# Side-chain edits in a minibinder against a Faecalibacterium plasmid stabilization protein

The target is a plasmid stabilization system protein from Faecalibacterium.

Target sequence: MNYFIDVAASAQRDLADAFDYIDLNLKNPSAADKLVAIAWKKFRSLDTFPQRFSLVNDPFLSALGIRLIPVQNHLAFYKVDSSTQTVHILRFLYGHSDWQAILRADVLPI

Starting binder sequence: MSEFEREILPVARELYAQFFGEPVPEGVPNDSLLFLAYLLFKMIKRNPKKFNLTDEEAERLMDRFLEAYEKQ

Predicted complex (target, then binder):
């Protein structure tokens, strides 16, 4: 049974921002196009055996079931919901960013 | 789902197939497909002939797609 792949709005925005940065700021459209192709291929590969990649090495985020998959210079963060058979792609962040702070802010109440 | 989304989803599926060389997989939600197609349209605007489109055809498709995408 395959999982549905849901790319959350925040991850959509992250990927669009990464695409625009590489395409327009770095002036490298082929790398931008390649990032999208590789990211999408990796996202849809999570339709089978989605728990094969590691939980994030952060005790709070790990306890929430947040996992990561590398995509070139970026990290895609996702969560598996077995009750709905859905993989939620939560964020798509540059690997050298402060992604722990970003993800913690996403999940903490204000 | 809007009437405009029903109109543009077949276009999104065709663009996916052209770019990836395979049909849209089962289990891809419509809003994820529309988002991916939005990125593919950015590539089209940059180089329409790569997708066998004239400049005018590409501009029209991009305008219609952005309208649907931004309404969500």

All structures and binding effects described here are computed, not measured.

## Design 1: E22D

Binder Glu22 sits in a loop and forms a salt bridge with target Arg44. With E22D, predicted binding is about the same, so the starting binder remains the parent sequence. The shorter Asp only grazes Arg44, which suggests that this salt bridge contributes little.

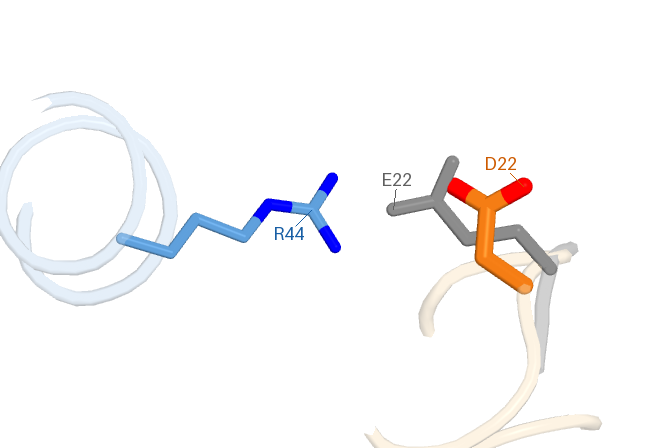
E22D beside target Arg44, with the old side chain in gray, the new one in orange and the target in blue. Only one of the repeated predictions is pictured each time, with dashes for its possible hydrogen bonds; a bond that most other predictions lack is treated as absent in the text.

## Design 2: L36P

Leu36, in the binder's second helix, rests against target Trp40. L36P is predicted to bind far worse and is dropped. No reliable bound pose emerges. Proline lacks the backbone NH that a helix uses for hydrogen bonding, so it may distort the helix as well as removing the leucine contact.

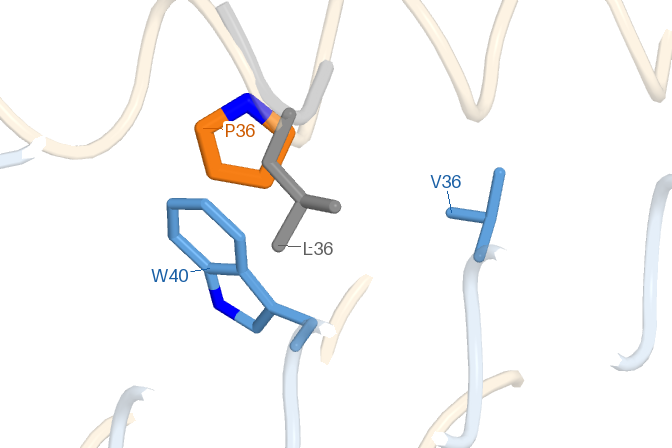
L36P with target Val36 and Trp40.

## Design 3: S32Y

Binder Ser32, early in the same helix, hydrogen bonds to the backbone of target Val7. The S32Y design is predicted to bind worse, and the parent sequence stays. Its placement on the target is uncertain; plausibly, a tyrosine ring is too large to sit so near the target backbone.

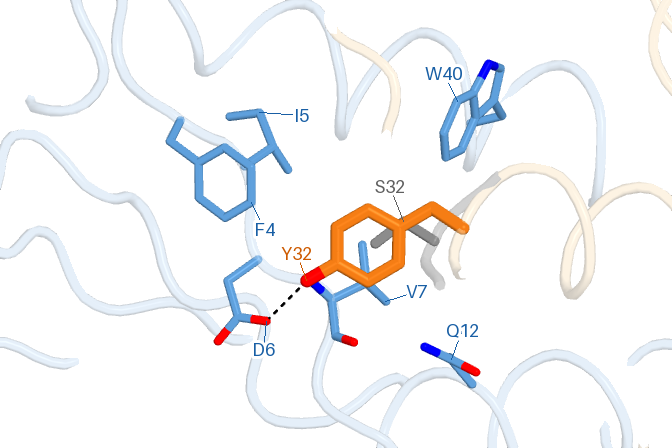
S32Y among target Phe4, Ile5, Asp6, Val7, Gln12 and Trp40.

## Design 4: S32T

S32T adds a methyl group to the serine that bonds to target Val7. This design is predicted to bind better and becomes the parent sequence. Thr32 keeps the hydrogen bond and also packs against target Val7 and Trp40. The likely benefit is that the methyl fills a small nonpolar gap without displacing the hydroxyl.

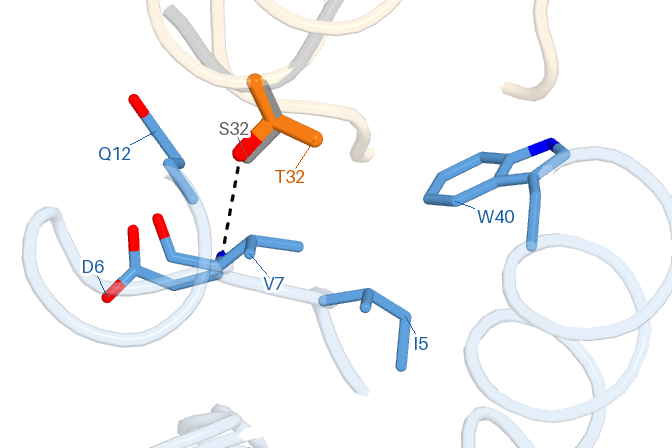
S32T among target Ile5, Asp6, Val7, Gln12 and Trp40.

## Design 5: P29V

Binder Pro29 lies in a loop, touching Ile5 on a target strand. With P29V the binder is predicted to bind better, and the edit is carried forward.

Val29 contacts target Ile5 and Asp6, and both it and binder Gly27 now form backbone-to-backbone hydrogen bonds with Ile5. A close approach between two negative charges, binder Asp31 and target Asp6, also disappears. Valine supplies the NH that proline lacks and favors an extended backbone, which probably helps the loop lie along the strand.

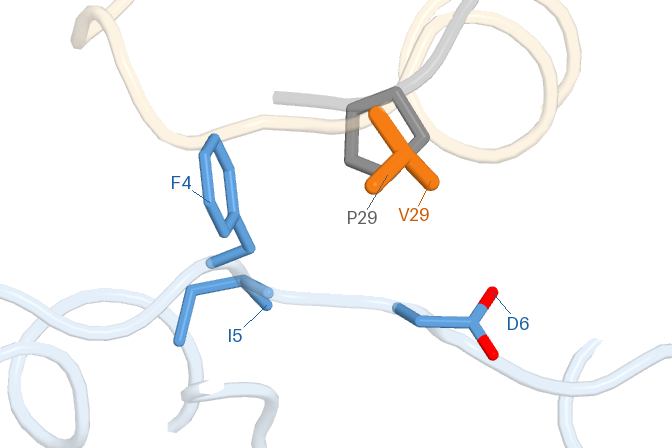
P29V alongside target Phe4, Ile5 and Asp6.

## Design 6: V28L

V28L lengthens the neighboring binder loop residue, Val28, which leans on target Trp40. The design is predicted to bind worse and is set aside. Leu28 still touches Trp40, so the contacts alone do not explain the loss. The compact valine may simply fit better.

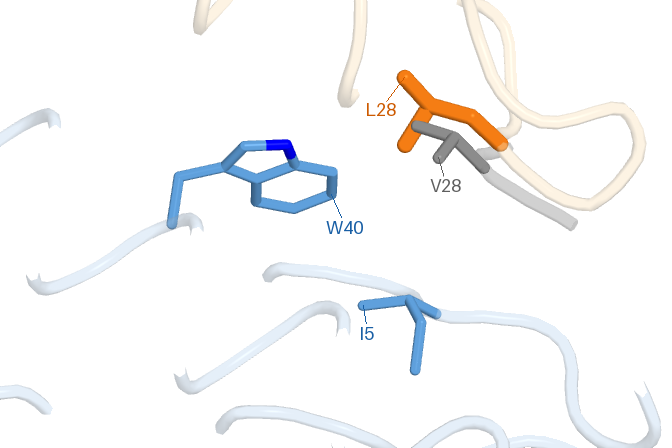
V28L with target Ile5 and Trp40.

## Design 7: M43Y

Met43, in the binder's second helix, nestles against target Phe19, Asp33 and Val36. M43Y is predicted to bind far worse, so methionine stays. Tyr43 retains only a marginal contact with Asp33. A rigid ring apparently cannot follow a surface that the flexible methionine fits.

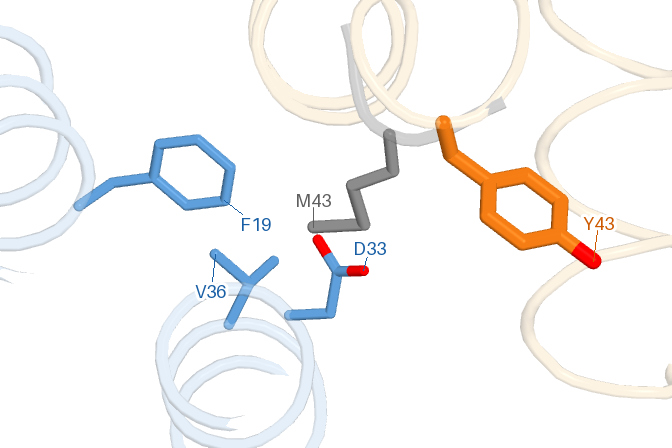
M43Y with target Phe19, Asp33 and Val36.

## Design 8: F51M

Binder Phe51 is a loop residue with no consistent target contact. F51M leaves predicted binding essentially unchanged and is not kept. Met51 does not engage the target either, which fits a position outside the interface.

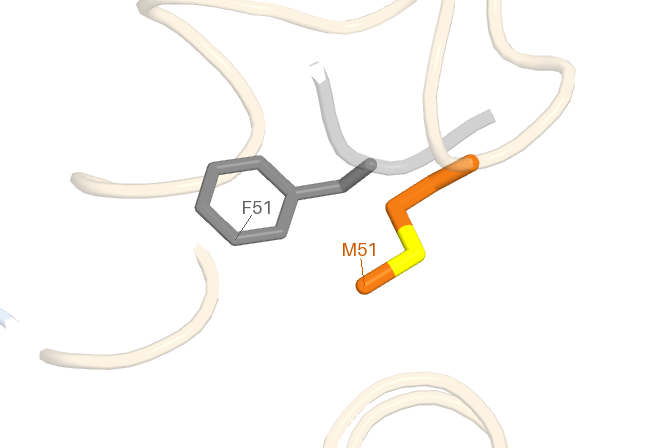
F51M, with the old binder laid onto the new pose and no target residue near enough to draw.

## Design 9: F35H

In the second helix, binder Phe35 lies against target Gln12 and Leu15. After F35H, the design is predicted to bind worse and is discarded. His35 keeps the Gln12 contact but loses Leu15, probably because a smaller, more polar ring is a poorer partner for leucine.

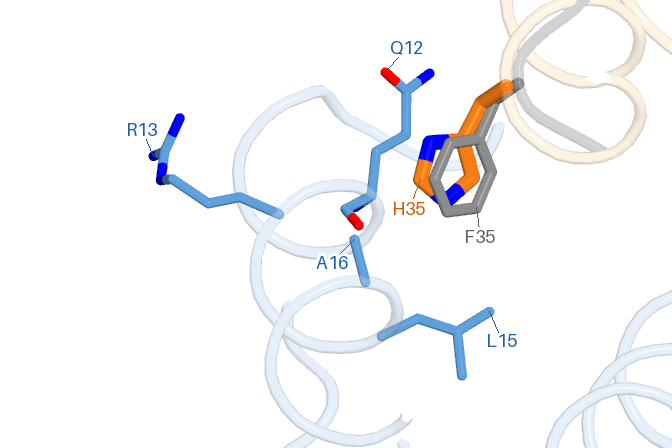
F35H with target Gln12, Arg13, Leu15 and Ala16.

## Design 10: L36K

L36K puts a lysine where binder Leu36 meets target Trp40. It is predicted to bind far worse, and the parent sequence is retained. The bound arrangement is too uncertain to interpret. Lysine is comfortable in helices, so the likelier problem is burying a charge at a nonpolar contact.

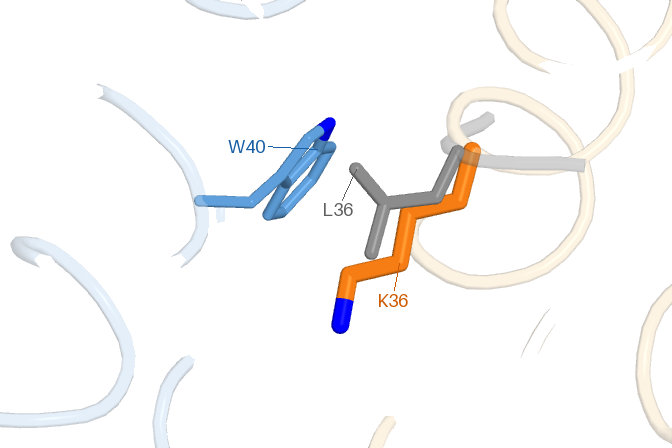
L36K next to target Trp40.

## Design 11: K50S

Binder Lys50 sits in a loop and makes no lasting contact with the target. The K50S design is predicted to bind about as well as the parent sequence, which stays in place. Ser50 also finds no steady partner, so the positive charge appears to matter little.

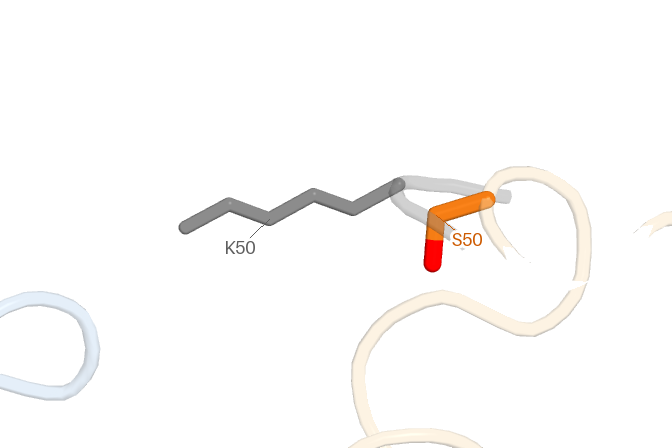
K50S, with the old binder superimposed on the new pose and no target residue within drawing range.

## Design 12: L36T

L36T swaps the binder leucine on target Trp40 for a smaller, uncharged residue. This design is predicted to bind far worse and is not adopted. Thr36 hardly reaches Trp40, and its β-branched shape is less suited to a helix. Since proline, lysine and threonine all cost heavily, the common cause is probably the loss of leucine's hydrophobic fit.

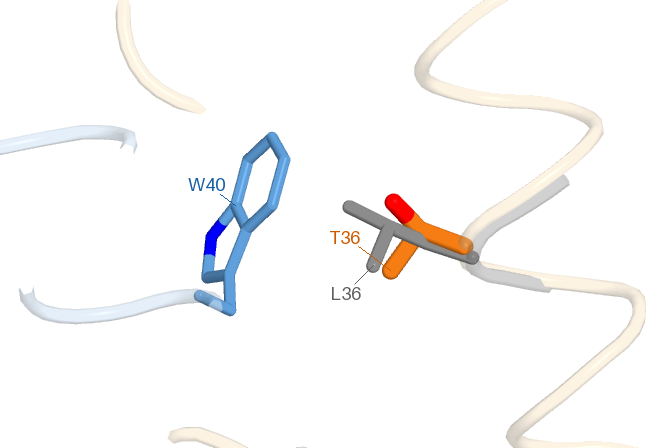
L36T next to target Trp40.

## Design 13: D31Y

Binder Asp31, near the start of the second helix, only brushes target Gln12. D31Y is predicted to bind worse, so aspartate is kept. Tyr31 both packs against target Asp6 and hydrogen bonds to it, leaving the loss unexplained by contacts. An added interaction need not be a net gain.

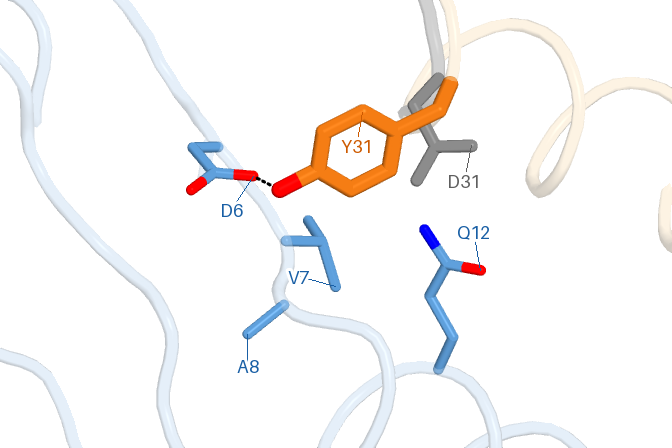
D31Y with target Asp6, Val7, Ala8 and Gln12.

## Design 14: V29F

Binder Val29 touches target Ile5 and Asp6 and shares a backbone hydrogen bond with Ile5. V29F makes little difference to predicted binding, and valine stays.

Phe29 extends the packing to target Phe4 and Thr86, but its backbone hydrogen bond is gone and binder Asp31 is again close to target Asp6. The gains and losses may roughly cancel.

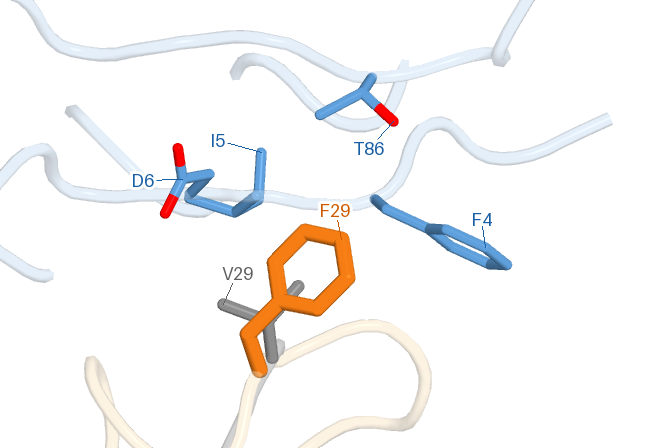
V29F with target Phe4, Ile5, Asp6 and Thr86.

## Design 15: F20R

Phe20, in the binder's first helix, sits against target Trp40. With F20R, the design is predicted to bind worse and is dropped. Arg20 gives up that packing and brings a positive charge near target Arg44. Both changes could contribute.

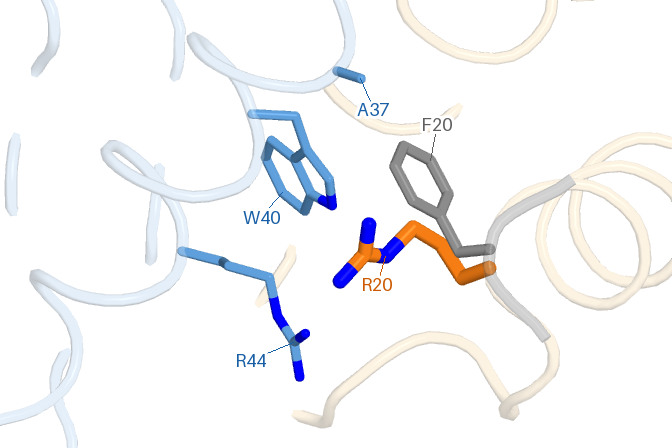
F20R with target Ala37, Trp40 and Arg44.

## Design 16: K50L

K50L makes binder loop residue Lys50, which has no steady target partner, hydrophobic. The design is predicted to bind far better and becomes the parent sequence.

Leu50 makes only a glancing contact with target Asp33, too little to explain so large a gain. Serine removed the same charge without effect, so something particular to leucine seems responsible. It might steady this part of the binder, but that is speculation.

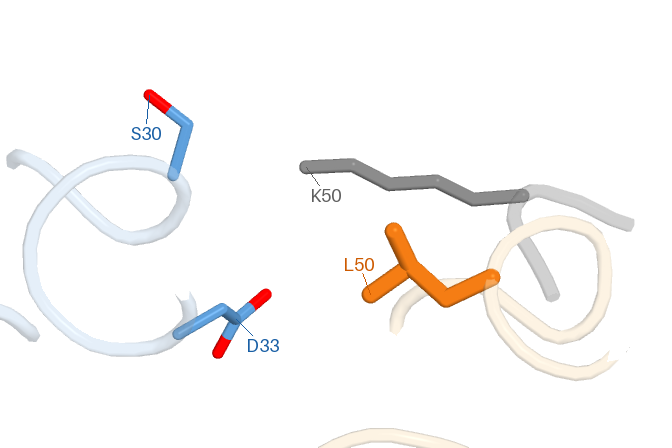
K50L with target Ser30 and Asp33.

## Design 17: V28M

V28M places a long, flexible side chain where binder Val28 touches target Trp40. It is predicted to bind far worse and is not carried forward. Met28 still contacts Trp40, so no lost partner accounts for the result. Together with V28L, this suggests that the loop needs valine's short, β-branched shape, and that hydrophobicity alone is not enough.

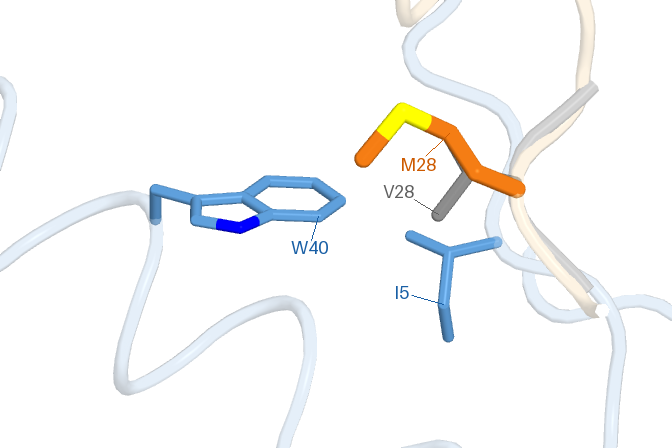
V28M with target Ile5 and Trp40.

## Design 18: F20D

F20D replaces binder Phe20, on target Trp40, with a small acidic residue. This design is predicted to bind far worse, so phenylalanine remains.

The new aspartate forms a salt bridge with target Arg44, but the Trp40 packing is lost, as is a hydrogen bond that binder Asp31 makes to target Gln12 in the current parent sequence. Both charges fare poorly at position 20, which points to the missing aromatic contact as the main cost.

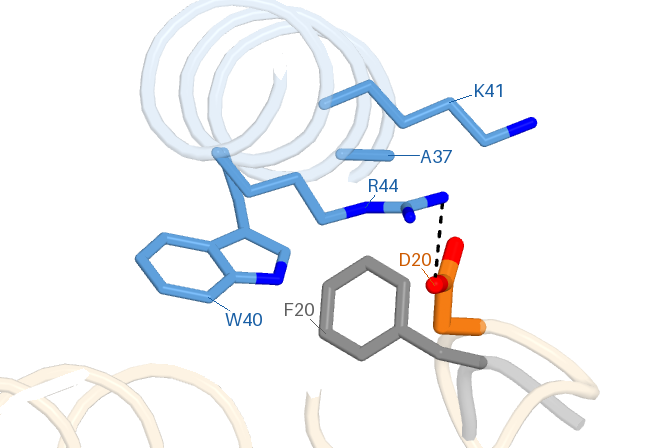
F20D with target Ala37, Trp40, Lys41 and Arg44.

## Design 19: L34I

Binder Leu34 is in the second helix and has no persistent target contact. L34I is predicted to bind better and is kept. Ile34 has no such contact either, and the hydrogen bond from binder Asp31 to target Gln12 is lost, so that bond seems dispensable. The contacts do not explain the gain; altered packing within the binder is one possibility.

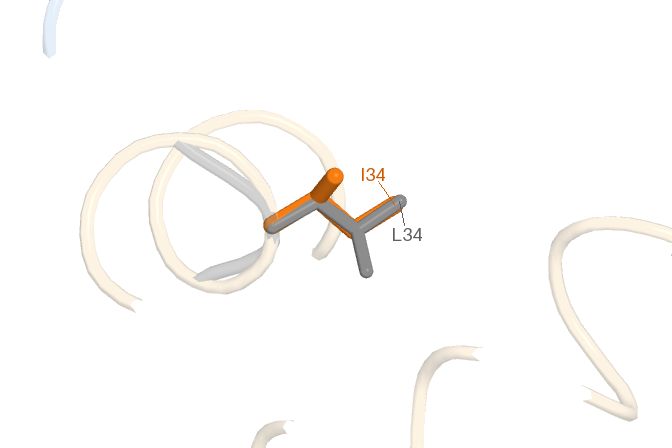
L34I, with no target residue close enough to show.

## The best design and what the target wants

The best design combines P29V, S32T, L34I and K50L. It is predicted to bind far better than the starting binder, and its interface is modelled with confidence.

Final binder sequence: MSEFEREILPVARELYAQFFGEPVPEGVVNDTLIFLAYLLFKMIKRNPKLFNLTDEEAERLMDRFLEAYEKQ

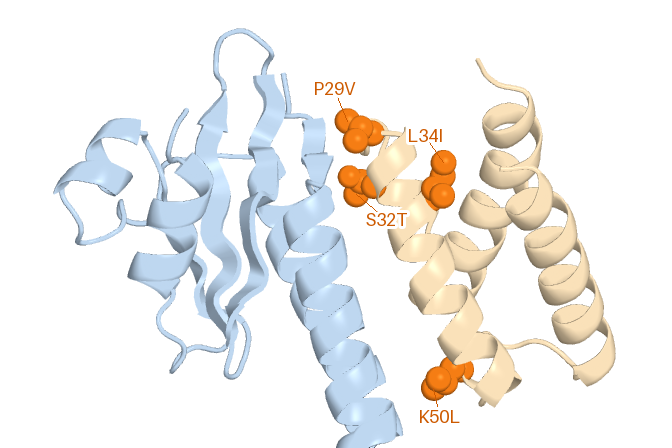
The whole final complex, with the target in pale blue, the binder in pale orange and side chains that differ from the start as orange spheres.

Above all, the predictions favor a closely fitted, largely nonpolar cradle around target Trp40, built from binder Tyr16, Phe20, Val28, Thr32 and Leu36. Among the residues tried, they prefer an aromatic ring at binder position 20, compact valine at 28 and leucine at 36. Along the target strand, they favor a loop that lies against Ile5, with valine or phenylalanine at binder position 29, and a threonine at 32 that both packs and hydrogen bonds to target Val7.

The binder's second helix covers more of the target with Phe35 on Leu15 and flexible Met43 on Phe19 and Val36. Binder Leu39 shares that patch, while binder Lys42 forms a salt bridge with target Asp20, and binder Arg46 with target Asp23 and Asp33; these three positions are untested. Binder Ile34 and Leu50 are also favored, despite little or no direct contact.

The predictions argue against charges at binder position 20, longer side chains at 28, tyrosine at 31, 32 or 43, histidine at 35, and proline or polar residues at 36. In these models, keeping the hydrophobic fit around target Trp40 counts for more than gaining a salt bridge nearby.